The target was a YdhG-like domain-containing protein from unclassified Parcubacteria, possibly a single domain of the full protein. Its binding site consisted of strands rich in aromatic side chains, bordered by the N-terminal segment and by loops bearing glycines and basic residues.

Target sequence: MAEPKTKVTKASVEKFLSGIKDAQKREDCTAISKMMEKAIKSKTEMWGASIVGFGRRTYTYANGKEGEWMVIGFAPRKQNIALYGLKVFTMTTAGLQEKKGENDFLLKLGKYKEGGGCLYINRLSDIDTKELEKITKLAVSRNK

Starting minibinder, 80 residues: DDEIKEILESAKKLLKLAQKYYGTGVSKKDLKSLMIMAHILSADVFEAEDDDDEDDDRKKLYKEIKKYIDLIYKFFKLLQ

Computed backbone of the complex, before any changes:
Amino acid sequence: MAEPKTKVTKASVEKFLSGIKDAQKREDCTAISKMMEKAIKSKTEMWGASIVGFGRRTYTYANGKEGEWMVIGFAPRKQNIALYGLKVFTMTTAGLQEKKGENDFLLKLGKYKEGGGCLYINRLSDIDTKELEKITKLAVSRNK
Amino acid sequence: DDEIKEILESAKKLLKLAQKYYGTGVSKKDLKSLMIMAHILSADVFEAEDDDDEDDDRKKLYKEIKKYIDLIYKFFKLLQ
Repeated sequence: MAEPKTKVTKASVEKFLSGIKDAQKREDCTAISKMMEKAIKSKTEMWGASIVGFGRRTYTYANGKEGEWMVIGFAPRKQNIALYGLKVFTMTTAGLQEKKGENDFLLKLGKYKEGGGCLYINRLSDIDTKELEKITKLAVSRNK
Repeated sequence: DDEIKEILESAKKLLKLAQKYYGTGVSKKDLKSLMIMAHILSADVFEAEDDDDEDDDRKKLYKEIKKYIDLIYKFFKLLQ
């Protein structure tokens, strides 16, 4: 696998969030940022142009060299907000939950879509923020 | 276009690695690295994707990469 195209930057997360023009999106992203920061209690950094990432983990490239990557994160889009690192949580808990289906953490979350390793929400009010917090905390514990 | 095609090739290679691990088994360390690499692919395709892109061929490439990523994530369940 080639090196990541997306690189950590020194750009200000605060400036990025305050620069979101849509007031609802800005409010939602700010709330998500505080929740993720609280859940992981680690560095908050910009990754690429638009991804707010939290924490760092090491991994091994195919050539044996080590790299670092965020643990969880999010990124606003024009129509939605992408949430990173939470889908890996579903794999680690799926052996406990997915067979049943009825108590799946994602079933309680609300209105969301998934694809490409991300969860997508349109607005924070479309989901149960207490369930999002639970999923985030569990994902952090599983990804460390 | 070259960046997106590189991401697609990386996704294909990572799927092959996941398939190999399914056949042979995988250590916790190697599974962790595989999960992180899948997360990287998700970010790379997201950063390459343009919300306002009208090019149908580029849209097909984005969708194809995401399908590979989805398949890789299904292997995580099997590898646990």

The binder laid its second helix across this site, with the first helix beside the target's N-terminus and the third beside the target loop containing G116 and G117. All structures and effects on binding were predicted computationally rather than measured. Each round applied substitutions to the incumbent, the best design up to that point.

## Round 1: I36K and D44N

With I36K and D44N, both in helix 2, computed binding went down sharply. Binder I36 had rested against target R57, Y59 and W69, while binder D44 had hydrogen-bonded to the backbone of target K5 and T6. Lysine put a charge into a largely aromatic contact, and asparagine removed a charge well suited to backbone NH groups. Either could have hurt, but the variant could not be placed reliably.

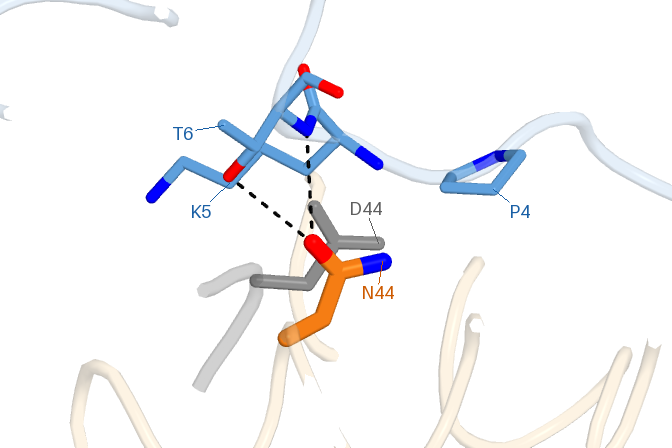
D44N beside target P4, K5 and T6, with the old side chain gray, the new one orange and target residues blue. Dashes in these pictures mark polar contacts in a single prediction; the description keeps to bonds found in a majority of the models.

## Round 2: E6Q, M37V and E47I

The combination of E6Q, M37V and E47I came out far behind in the prediction. Binder Q6 lost the salt bridge to target K5, and binder V37 left target M1 for P4 and Y61 while keeping Y59. Binder I47 could not reproduce the glutamate's hydrogen bonds to target A49 and S50. The binder also moved, plausibly because these polar anchors were gone.

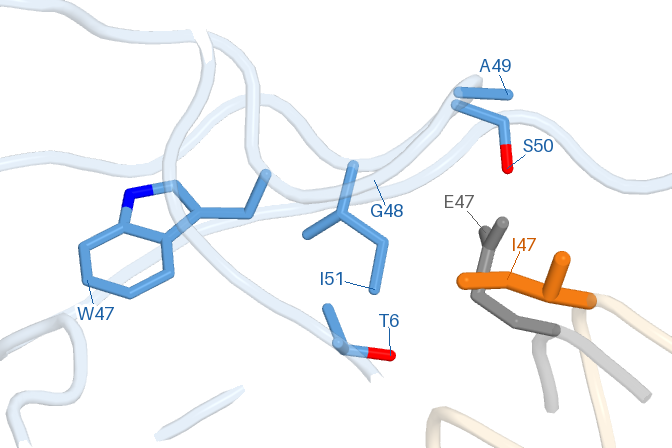
E47I with target T6, G48, A49, S50 and I51.

## Round 3: L41M and F46W

A variant carrying L41M and F46W was predicted to bind much worse. Binder M41 lost the leucine's contact with target M1. Binder F46 had nestled among target I51, A75, R77, A82 and Y84, whereas tryptophan lay against just R77 and Y120, suggesting that the larger ring fitted this pocket poorly. Nearby, binder D51 lost its hold on target R77 and K78.

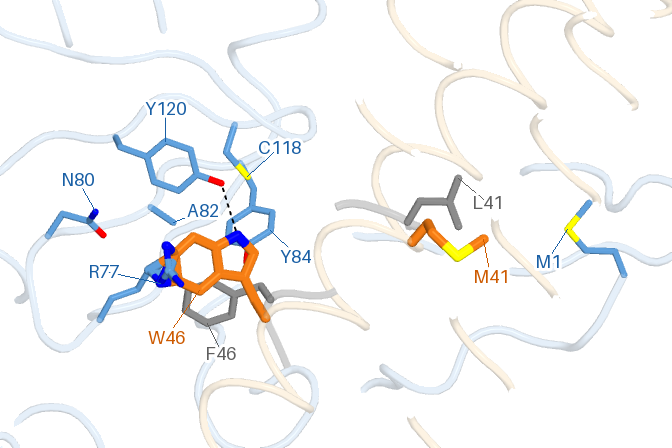
F46W and L41M with target M1, R77, A82, Y84 and Y120.

## Round 4: D44V and D51F

Predicted binding was greatly reduced by D44V and D51F. These hydrophobic side chains could replace neither the hydrogen bonds from binder D44 to target K5 and T6 nor the salt bridge from binder D51 to target R77. That is a likely explanation, although no dependable model of the new complex emerged.

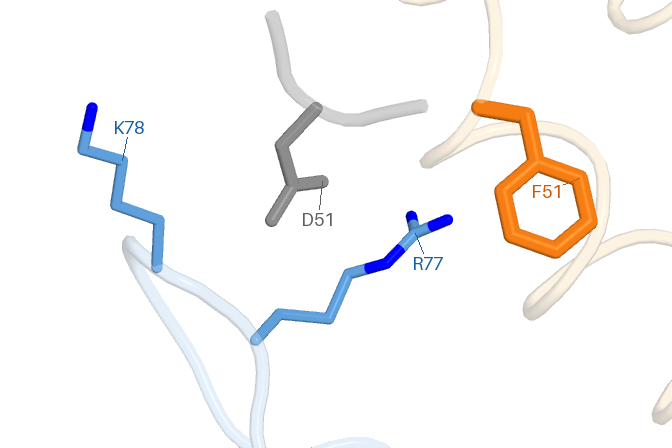
D51F, superimposed on the earlier design's pose, beside target R77 and K78.

## Round 5: L14F and K32E

After L14F and K32E, computed binding went far down. Binder F14, in helix 1, still met target M1. Binder K32 had only grazed target R57, N143 and K144, and its replacement lay against target M91. Farther along helix 2, binder F46 and D51 lost polar links to target R77, though the local contacts did not explain why.

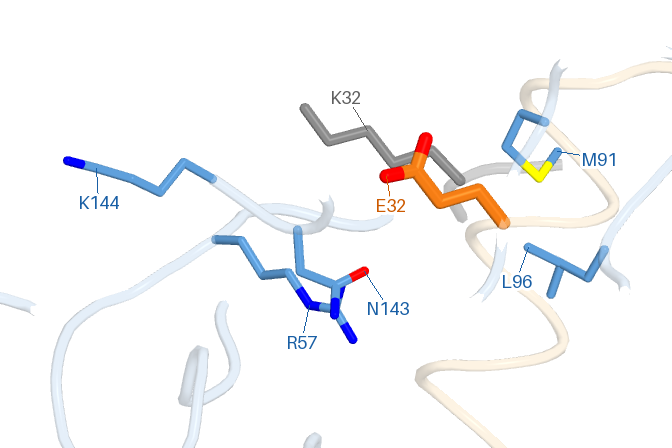
K32E with target R57, M91, N143 and K144.

## Round 6: K32E, D70T and Y73V

Together, K32E, D70T and Y73V fell far behind the incumbent in the prediction, and their placement was uncertain. In helix 3, binder D70 had paired with target K87 and hydrogen-bonded to the target's G116 backbone, while binder Y73 had covered target K87 and G117. Threonine and valine may have served this surface poorly, but their effects cannot be separated from that of K32E.

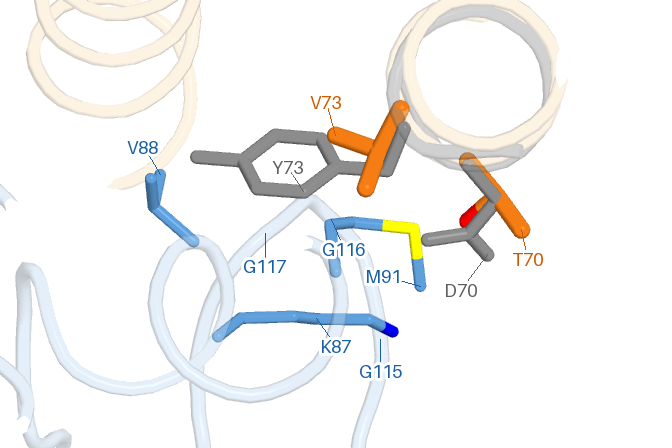
Y73V and D70T, overlaid on the earlier design's pose, with target K87, G116 and G117.

## Round 7: K32R, L41K and Y73R

Introducing K32R, L41K and Y73R strongly reduced predicted binding and left no trustworthy arrangement to inspect. Binder L41 had offered target M1 a nonpolar partner, and binder Y73 had leaned on target K87. Positive charge may have been unwelcome at both places, particularly beside the lysine.

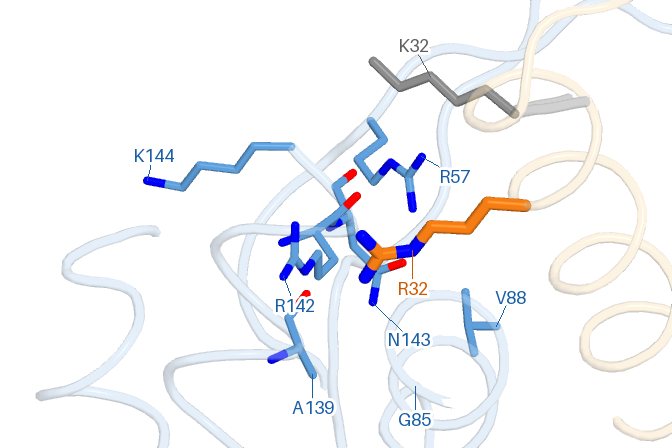
K32R, placed on the earlier design's pose, with target R57, R142, N143 and K144.

## Round 8: I40L and D51P

The design with I40L and D51P was predicted to bind far worse. Binder I40 had sat centrally, against target M1, P4, Y59 and W69, where even altered branching might matter. Proline at binder position 51 removed the charge that paired with target R77 and could have distorted the end of helix 2. The new complex was too uncertain to distinguish these possibilities.

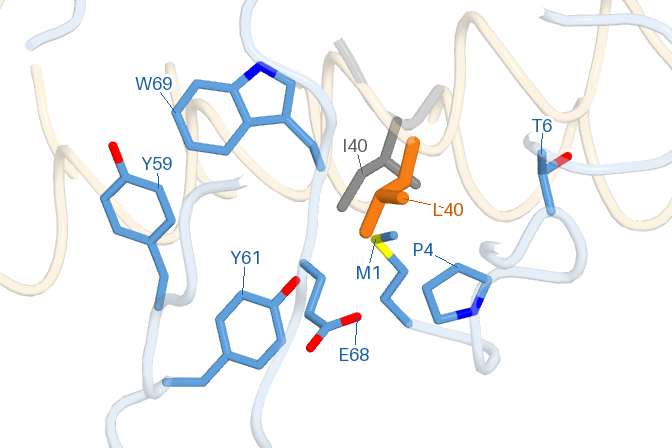
I40L among target M1, P4, Y59 and W69.

## Round 9: K32Q, F46D and D51E

Computed binding went down with K32Q, F46D and D51E. Binder D46 exchanged much of the phenylalanine's nonpolar contact for hydrogen bonds to target Y84 and Y120, showing that this pocket offered polar partners too. However, binder E51 disengaged from target R77 and K78, binder Q32 settled against target M91, and the whole binder repositioned. The new bonds apparently did not offset the other changes.

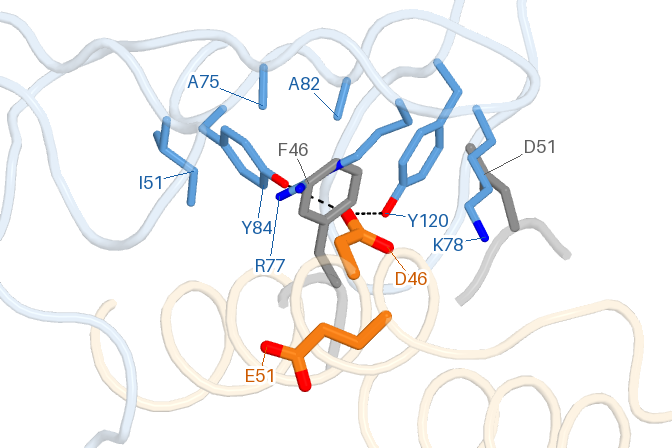
F46D and D51E with target R77, K78, Y84 and Y120.

## Round 10: K32R and F46N

With K32R and F46N, predicted binding improved, and this variant replaced the starting design as incumbent. Binder N46 stayed against target R77 and hydrogen-bonded to target Y84 and Y120; a neutral amide can satisfy tyrosine hydroxyls without the cost of burying a charge. Binder R32 reached the backbone of target T58, despite lying near the like-charged target R57. Either substitution, or both, could have supplied the gain.

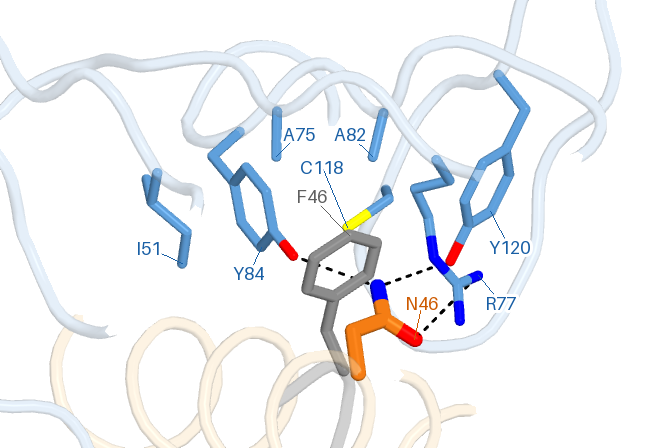
F46N among target I51, R77, A82, Y84 and Y120.

## Round 11: H39S, F75Y and K77P

The combination of H39S, F75Y and K77P came out ahead in the prediction, and all were carried forward. Binder S39 kept the histidine's hydrogen bond to target W69 with less bulk. Binder K77 had contacted target M91 and E98, whereas proline met target F89, as binder M35 now did too. Binder position 75 had no consistent partner before or after. Less crowding or better coverage of target F89 may have helped, but no substitution was isolated.

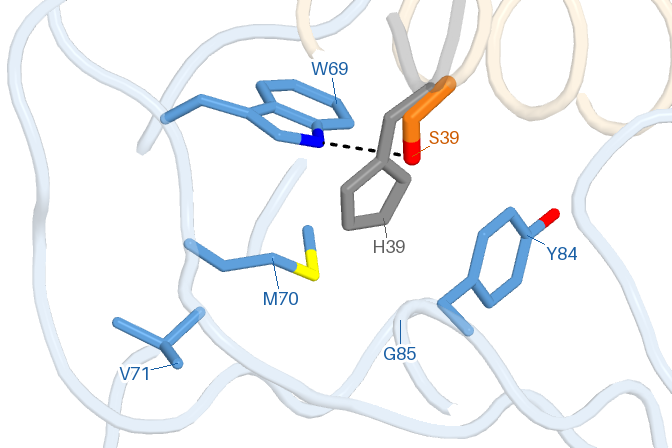
H39S with target W69 and Y84.

## Round 12: S33A, D44L and D70S

Predicted binding was much reduced after S33A, D44L and D70S. Binder S70 preserved the hydrogen bond to target G116, but binder A33 lost the one to target T60, and binder L44 merely brushed target K5 and T6. Helix 1 also lost contacts with target K5. Leaving these backbone groups without polar partners was probably costly.

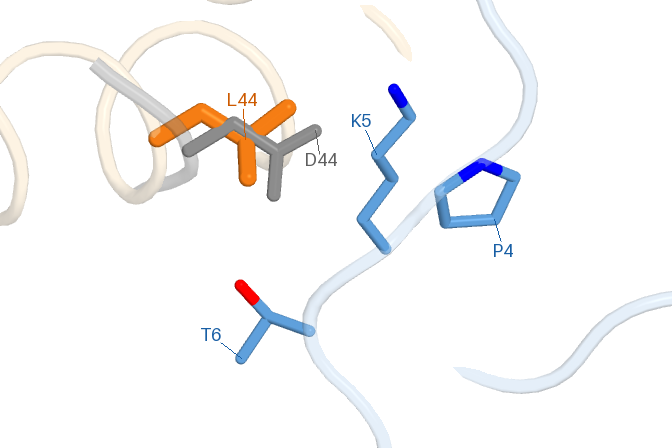
D44L beside target P4, K5 and T6.

## Round 13: R32K and F76Q

R32K and F76Q left predicted binding essentially unchanged, so the incumbent stayed. In that design, binder R32 had come to hydrogen-bond with the backbone of target K144, and binder F76 lay against target F89. Both replacements made only glancing contact. This tolerance hinted that F46N had mattered more than K32R in round 10, though the accompanying F76Q left room for doubt.

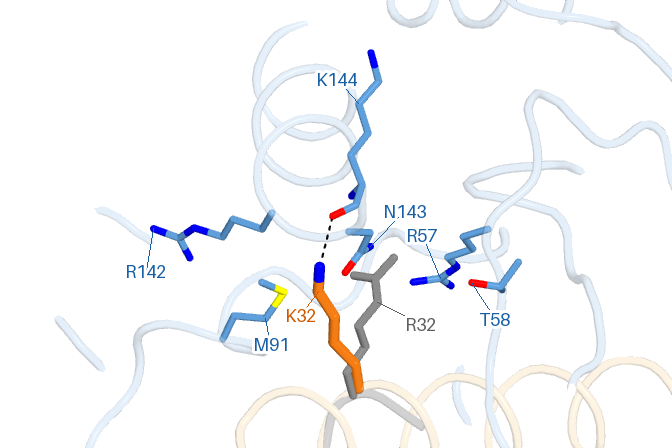
R32K with target R57, R142 and K144.

## Round 14: D44Y and N46D

The variant with D44Y and N46D was predicted to bind much worse. Binder Y44 still touched target K5 but lacked the aspartate's hydrogen bonds. Binder D46 kept a hydrogen bond to target Y120 while losing those that asparagine made to target R77 and Y84. The binder changed position and helix 1 found new partners, perhaps to accommodate the bulky tyrosine.

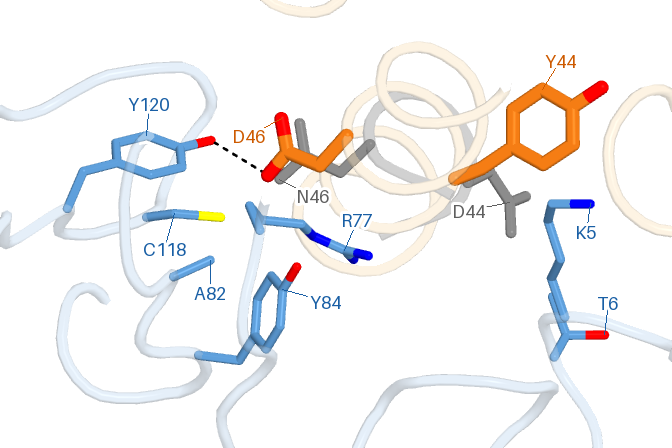
N46D and D44Y with target K5, T6, R77, Y84 and Y120.

## Round 15: R32N, I36F and D44E

Under R32N, I36F and D44E, computed binding went down. Binder F36 kept the isoleucine's neighbors and binder E44 still bonded to the backbone of target K5 and T6, while binder N32 lost the link to target K144. Elsewhere, binder M37 left target Y59 and binder S39 lost its bond to target W69. Larger side chains at 36 and 44 may have loosened the surrounding fit.

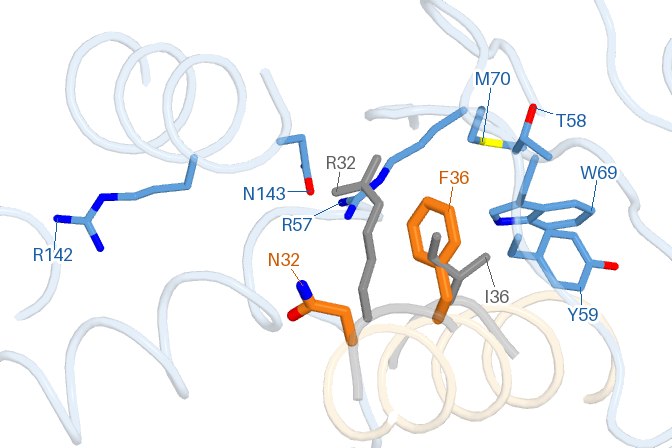
I36F and R32N with target R57, Y59 and W69.

## Round 16: S42Q, N46W and Y73H

S42Q, N46W and Y73H came out behind in the prediction. Binder Q42 lost the serine's hydrogen bond to target G117; binder H73 gained one there but gave up target F89. Binder W46 retained links to target R77 and Y120 without bonding to Y84, and the salt bridge from binder E49 to target R77 disappeared. As in round 3, tryptophan may have been too large.

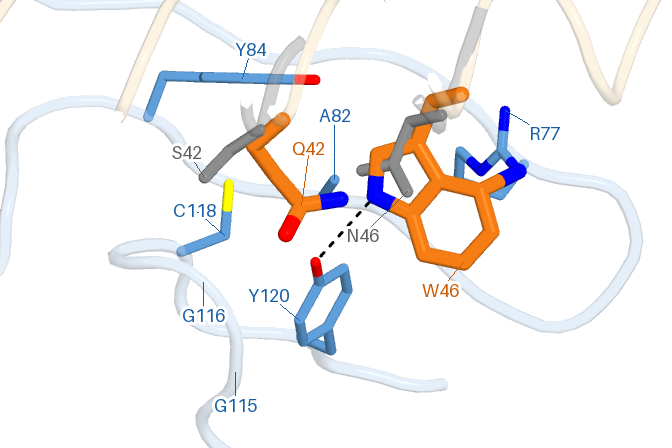
N46W and S42Q with target R77, Y84, G116 and Y120.

## Round 17: E3K, E49K and Y73D

Computed binding dropped steeply with E3K, E49K and Y73D. Binder K3 remained against target K5, now with a like charge, and binder K49 forfeited the salt bridge to target R77. Binder D73 gained a salt bridge to target K87 but lost the aromatic contact with target F89. Hydrogen bonds to target W69 and Y84 also vanished, so the new ion pair was apparently insufficient compensation.

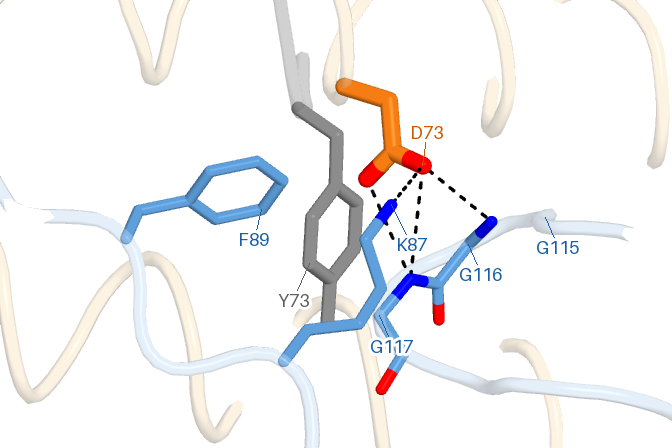
Y73D with target K87, F89, G116 and G117.

## Round 18: I40L and E47D

I40L and E47D reduced predicted binding. Binder L40 kept the isoleucine's partners, target P4, Y59 and W69. Binder E47 had reached into the target turn around G48, hydrogen-bonding to A49 and S50, but aspartate made no lasting contact. The shorter reach is a plausible cause, although I40L was never tested alone.

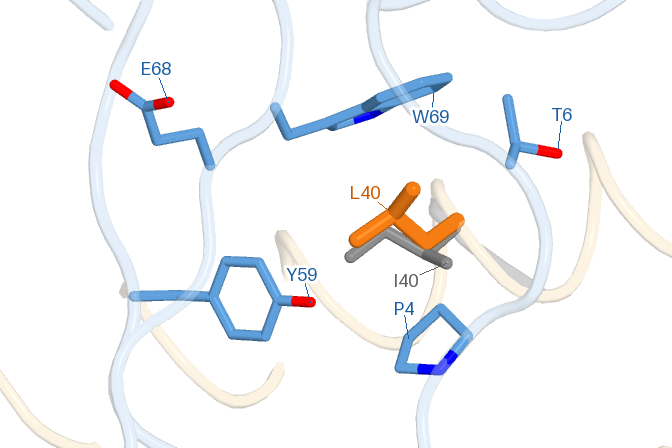
I40L beside target P4, Y59 and W69.

## The resulting design

The best design came from round 11. It carried K32R, H39S, F46N, F75Y and K77P, had a confidently modelled interface, and was predicted to bind far better than the start.

Final sequence: DDEIKEILESAKKLLKLAQKYYGTGVSKKDLRSLMIMASILSADVNEAEDDDDEDDDRKKLYKEIKKYIDLIYKYFPLLQ

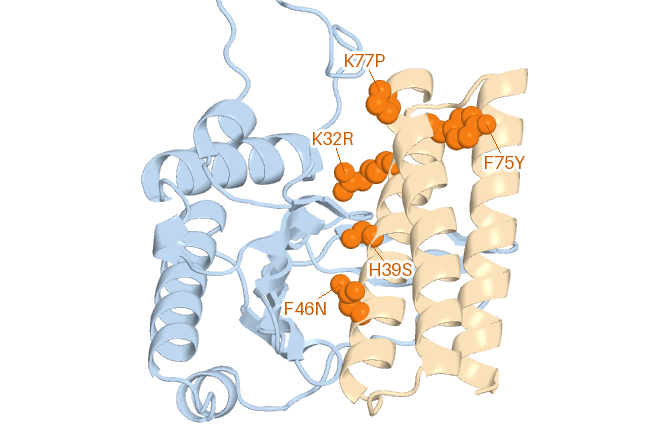
The whole final complex, with the target pale blue, the binder pale orange and side chains that differ from the start as orange spheres.

Because substitutions always came in groups, preferences at individual positions remain inferences. The predictions favored an interface carried by helix 2, with isoleucines at binder positions 36 and 40 against target Y59 and W69, and a small polar serine at 39. Around this core, they favored polar side chains of particular lengths: aspartate at 44 for the backbone of target K5 and T6, glutamate at 47 for target A49 and S50, and asparagine at 46 for target R77, Y84 and Y120.

At the edges, the favored design placed binder E6 beside target K5, binder E49 and D50 beside target R77, and binder M35, Y73 and P77 around target F89. Binder position 32 accepted lysine or arginine, and 76 appeared to tolerate glutamine. The changes to avoid, by these predictions, were replacing the binder's D44, shortening E47 or making it hydrophobic, putting tryptophan or aspartate at 46, and adding positive charge against the target's aromatic core or near its K5, R77 and K87.